Swaps in a minibinder against an HNH nuclease domain-containing protein

The binder covered a patch of strands, loops and helix on a bacterial HNH nuclease domain-containing protein, a surface rich in lysine, arginine and tyrosine. All structures and binding outcomes here were computed, not measured.

Target sequence: MGSMKYINLVKGNRTKVDNEDYERLKHYTWYWNKPGYARRYIKYSGGRKTIYLHREIMNTPEGLITDHINRDKLDNRKSNLRIVSYSENGFNRKPDTNNGSGYLGVGWNKAMEKWRVQIEVLGTCVHVGFFDDPKVASEAYRSRKKRWWL

Starting binder, 71 residues: NRMTIEEIEEKVLAEARRQFPSKTADELFEMLVELFEEEMDAYGYDPEDADPDFDDELNEVIEELEEEARQ

A model of the two together, with the target as the first chain:
């Protein structure tokens, strides 16, 4: 019941966090603008890097996403956060096996009259975009899948 | 026609040139990240879907502008 605290954000808003995360993270400056995520910046020899509060709380591994279960980006209690992982076949899968498709993740959308790109993540399809050229769509699929590959 | 994530990234990088003389490098970086999040949300994208190297691209453009200004 008393395990929750608020961290103040630049420009006057605040985010919910667990007490243990408050104690370790309260000393940083956390930025926020509607409708975005709470974030901080670090400086290193090559420039600056953005660090998201929800990823810091969950120690989200590179290549994975931390999702807000209730869709409130300012509710950063661990009970509202889940790490979404992508799985890939243990071996590379060729498009021409039993798939019957020429381009993975690329399908024609009749209503938009464009090629739609989707990537399946833990049983959920994530929309990537619509493209006029199926080759460009395929490149977008590979680029986005590469970012999410474990 | 909706913008792709890559088109949003290009738009944000181009904005750096319009804003640079009036902001420090740190202020510019922070402002561009804010703009990027606003644009991504406007088209229904998650900022985590961006190219993981996008911060590096921002830094490269800012450094280039700073170098040009010193000439």

The binder met the target through its second helix, the following loop and its third helix. Each trial was built on and compared with the best design so far, called the working design. Residues are the binder's unless assigned to the target.

In trial 1, the E48D+D55E mutant was predicted to bind less avidly than the working design. Loop residue E48 had bonded to target H54 and R55, and third-helix D55 to target T50. The mutant could not be placed reliably. Both charges were conserved, suggesting that side-chain length mattered.

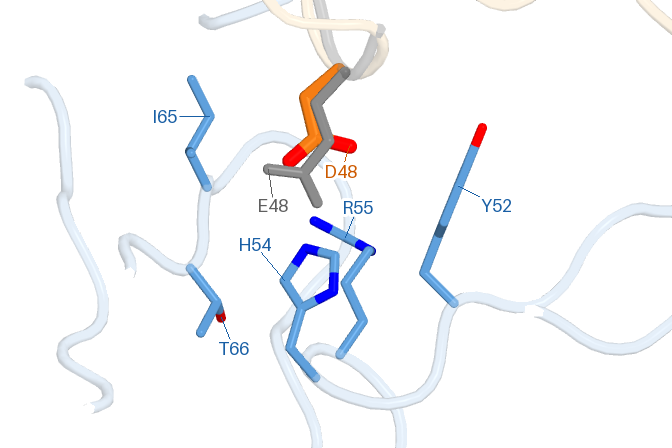
E48D overlaid on the earlier pose, with the old side chain gray, the new one orange and target H54, R55 and T66 blue. Each close-up shows one of several predicted models, with close polar atoms joined by dashes; the discussion ignores those that don't recur across predictions.

Trial 2, F29D+D55L, was computed to be strongly unfavorable. Second-helix F29 had rested against target Y41, R48 and K49. Losing that ring along with the hydrogen bonding of D55 may explain why no dependable pose emerged.

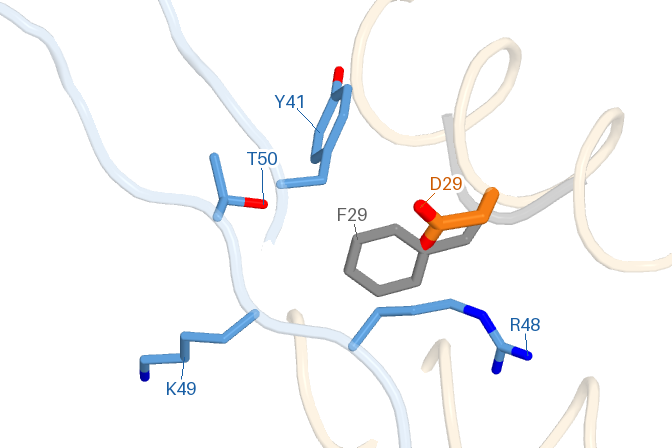
F29D overlaid on the earlier pose, beside target Y41, R48 and K49.

In trial 3, E37R+E38H+D41V was predicted to strongly disfavor complex formation. On the second helix, E37 had paired with target R39 and hydrogen-bonded to target Y52 and the Y37 backbone, while E38 grazed target N33 and D41 lay against target P35. Placement became uncertain, perhaps partly because the new arginine repelled target R39.

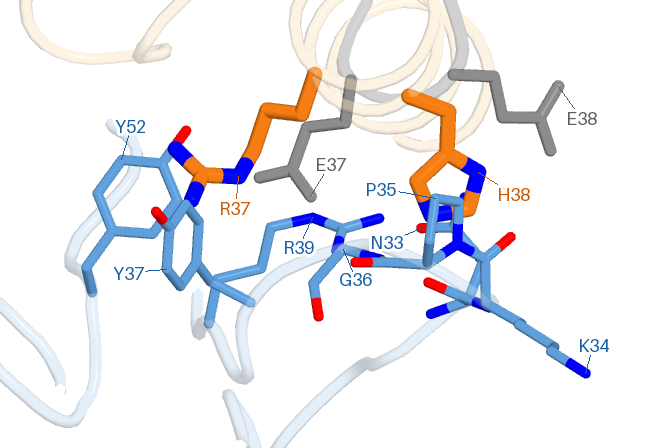
E37R+E38H overlaid on the earlier pose, near target N33, Y37, R39 and Y52.

Trial 4, D41N+E48D+D49A, left predicted binding about as tight as before and was not kept. In a shifted pose, D48 retained target R55 but lost target H54, N41 hydrogen-bonded to target K73, and A49 met target Y86 and F91. Gains and losses may have cancelled.

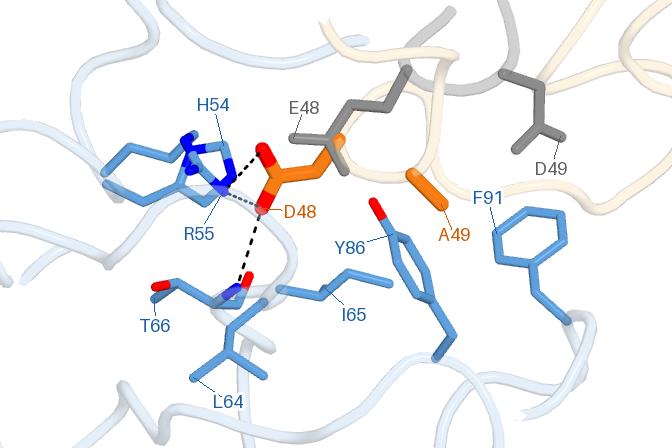
E48D+D49A with target H54, R55, Y86 and F91.

The trial 5 mutant, E30L+V33N+E48L, was expected to bind less avidly. L30 preserved the packing against target Y31 and Y41, but N33 lost the valine's contact with target R39. L48 exchanged bonds to target H54 and R55 for contact with target Y37, and E37 lost target Y52 as the binder moved. These losses plausibly added up.

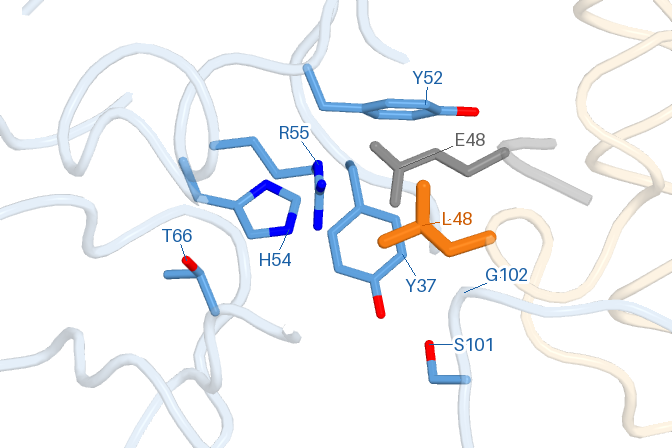
E48L with target Y37, Y52, H54 and R55.

Trial 6, A25H+A50L, was modelled as unfavorable. A25 had only brushed target R48, and A50 had no stable partner. Neither replacement gripped the target, although a shift brought the first helix into contact. The contacts did not explain the decline.

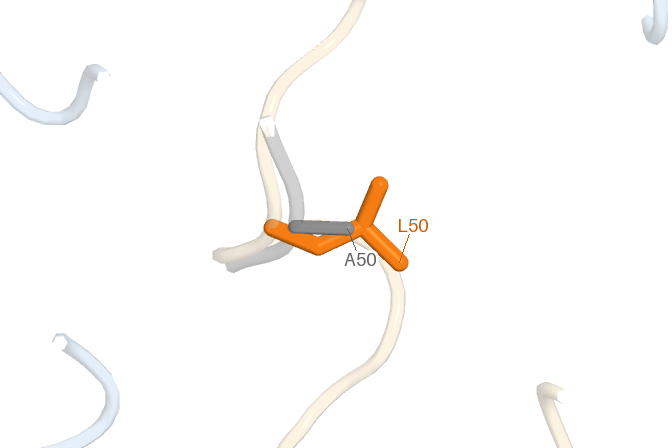
A50L, with the old binder overlaid on the new pose.

In trial 7, E34L+E48S was predicted to disfavor complex formation. The glutamates had formed salt bridges with target K11 and R55, respectively. Neutral replacements could not supply those, a possible reason the binder found no reliable position.

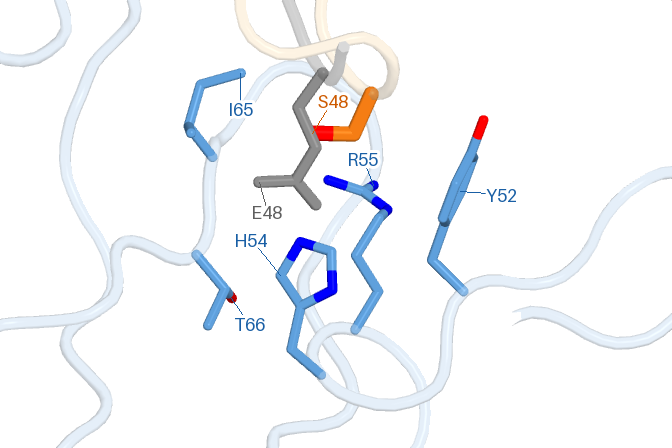
E48S with target H54, R55 and T66.

Trial 8, D41N+A50K+P52T, gave a much looser binder in the prediction. Of these positions, only D41 had steadily touched the target, at its P35, and D41N had been tolerated in trial 4. The mutant's pose was uncertain, and the old contacts offered no clear cause.

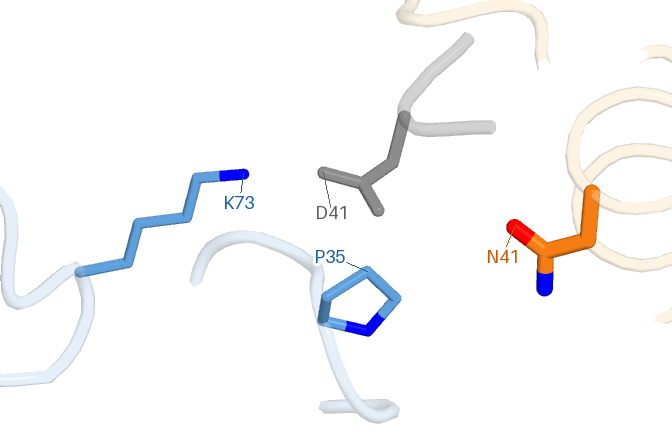
D41N overlaid on the earlier pose, beside target P35 and K73.

In trial 9, the D49V mutant was predicted to bind more avidly and became the working design. The loop aspartate had only grazed target I65, whereas valine nestled against target I65 and Y86. The pose shifted and E37 stopped packing against target R39. This lone swap earned the credit, probably because a nonpolar side chain suited its hydrophobic neighbors.

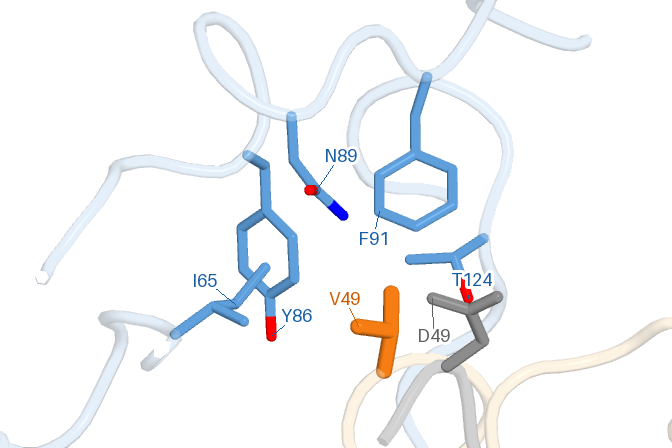
D49V near target I65, Y86 and F91, with the old binder overlaid on the new pose.

Trial 10, E48I+D51N, was computed to be favorable, and both swaps were carried forward. I48 gave up bonds to target H54, R55 and T66 and settled against target Y37 and Y52. D51 had been bonding to target R116 and H127, whereas N51 merely brushed target K145. Packing against the tyrosines or the accompanying shift may have outweighed the lost bonds.

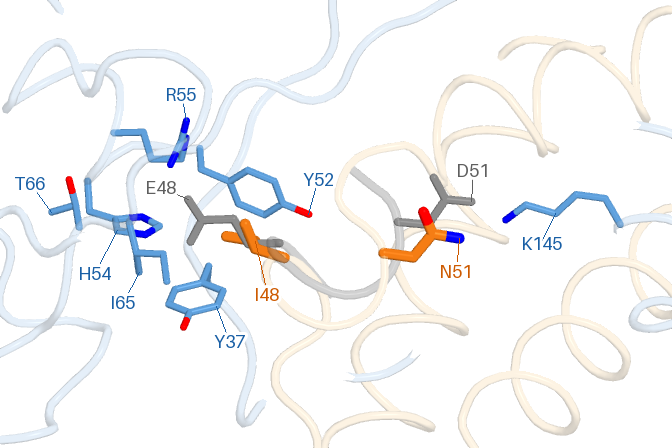
E48I+D51N with target Y37, Y52, R55 and K145.

In trial 11, A25V+D26E+E38D was expected to strongly disfavor complex formation. Next to the peripheral A25, D26 had formed salt bridges with target K43 and R48, and E38 by then hydrogen-bonded to target N33. No trustworthy pose remained, perhaps because the acids no longer had suitable lengths.

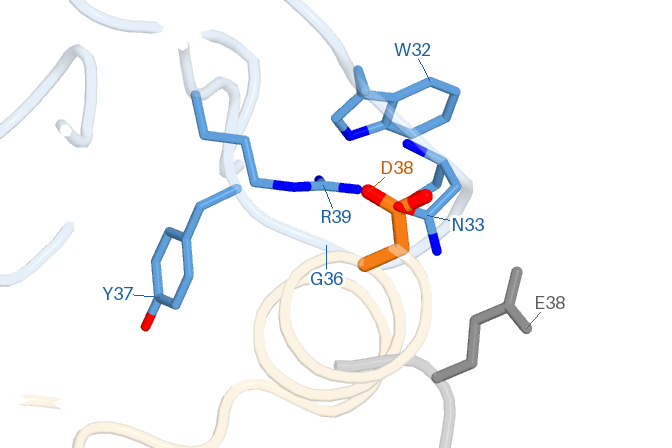
E38D overlaid on the earlier pose, near target N33, Y37 and R39.

Trial 12, E6K+E30K+I48E, was predicted to make a tighter binder and became the working design. First-helix K6 had no lasting contact, while K30 kept target Y41 and added packing and a hydrogen bond with target Y31. The restored E48 recovered target H54, R55, I65 and T66. In the shifted pose, D41 paired with target K73 and N51 met target Y52. The richer polar network probably helped, but no swap was isolated.

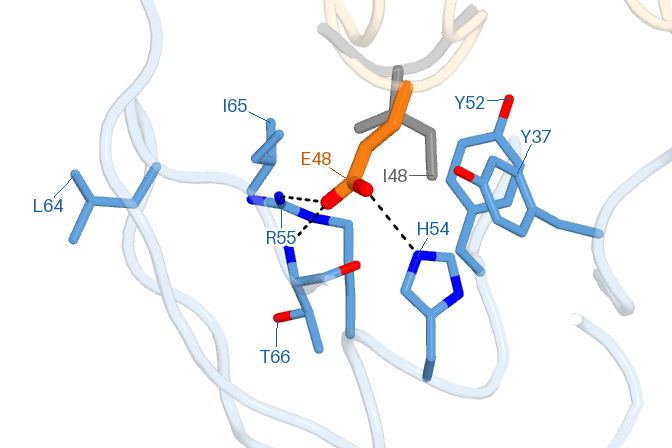
I48E near target H54, R55, I65 and T66, with the old binder overlaid on the new pose.

The trial 13 mutant, Y43K+Y45L+D55V, was predicted to bind far less avidly. Neither tyrosine had held the target, but D55 had hydrogen-bonded to the side chain and backbone of target T50, which a valine side chain cannot do. That loss, or a disturbed binder fold, could explain the unresolved pose.

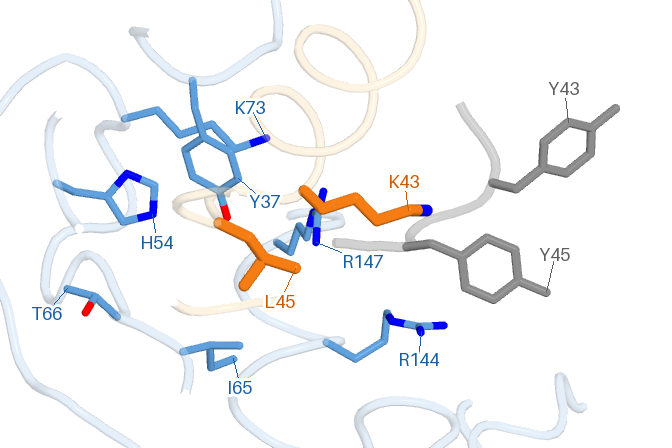
Y43K+Y45L overlaid on the earlier pose, with target Y37, H54 and K73.

Trial 14, Y43Q+P52D, had essentially no computed effect and was not kept. Position 43 stayed off the interface. Unlike the proline, D52 reached target K49 with a salt bridge, and E37 paired with target R39 as the pose moved. The contacts did not reveal why this brought no gain.

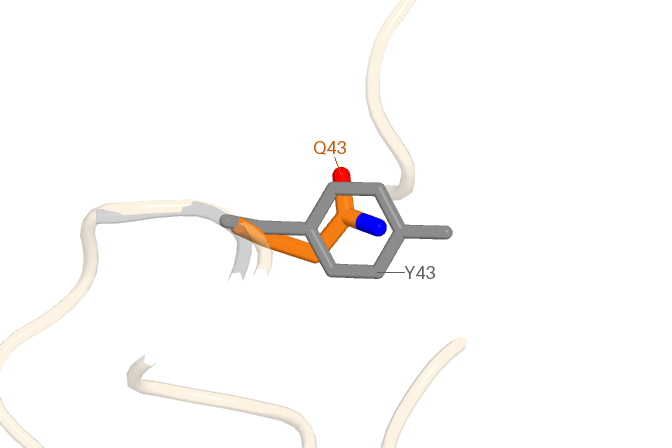
Y43Q, with the old binder overlaid on the new pose.

In trial 15, D46Y+P52I was predicted to strongly disfavor complex formation. Loop residue D46 had lain against target Y37 and hydrogen-bonded to it, while P52 had no regular partner. The mutant could not be docked with confidence, possibly because tyrosine crowded the site or losing proline altered the start of the third helix.

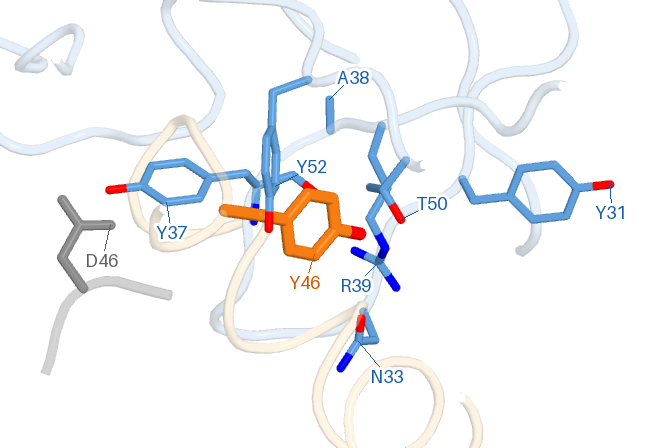
D46Y overlaid on the earlier pose, near target Y37, R39 and Y52.

Trial 16, F29E+E34W+E48D, was modelled as a much looser binder. It removed the ring lying against target Y41, removed the acid paired with target K11 and shortened the acid reaching target H54, leaving no credible pose. E48D had been tolerated in trial 4, so the helix swaps were the likelier causes.

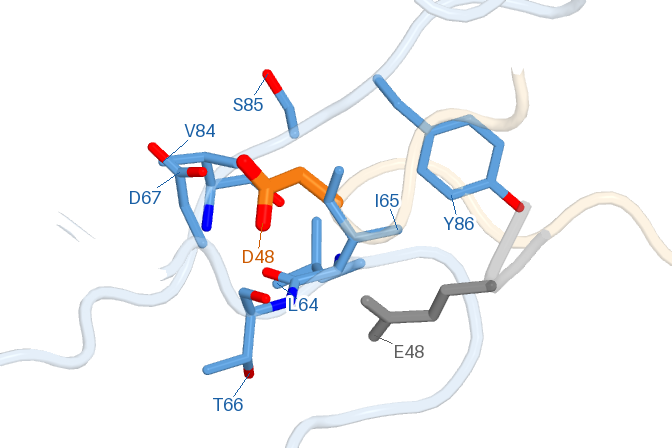
E48D overlaid on the earlier pose, with target I65, T66 and Y86.

The best design came from trial 12. It carried E6K+E30K+D49V+D51N, had a confidently modelled interface and was predicted to bind far better than the start.

Final sequence: NRMTIKEIEEKVLAEARRQFPSKTADELFKMLVELFEEEMDAYGYDPEVANPDFDDELNEVIEELEEEARQ

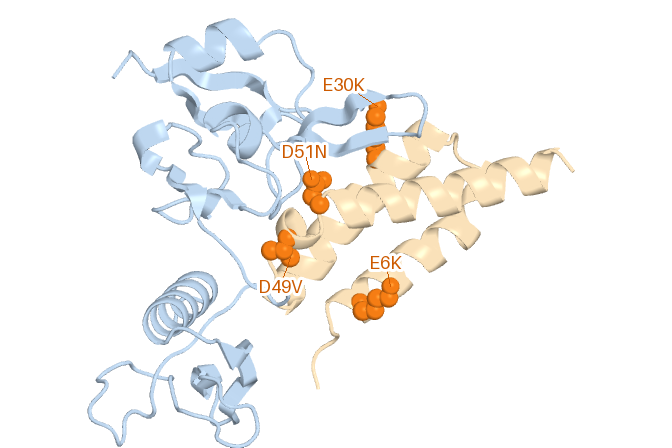
The final complex, with the target pale blue, the binder pale orange and side chains that differ from the start as orange spheres.

Overall, the predictions favored acids facing the target's basic residues: D26 at target K43 and R48, E34 at target K11, D41 at target K73 and E48 at target R55. E37, D46 and D55 added hydrogen bonds to target Y52, Y37 and T50, respectively. Packing came from aromatic F29 and nonpolar V33 around target Y41, and from a small hydrophobic side chain at position 49 against target Y86, the only gain traced to a single swap. Lysine suited position 30 beside target Y31, and position 48 also accepted isoleucine when it arrived with D51N.

The predictions argued against combinations that put an acid at position 29, reversed the charge at 37, placed bulky hydrophobic groups at 34 or 46, or replaced D26 or D55, even with glutamate. Each of those warnings rested on swaps made together, so the share of any one position remained an inference.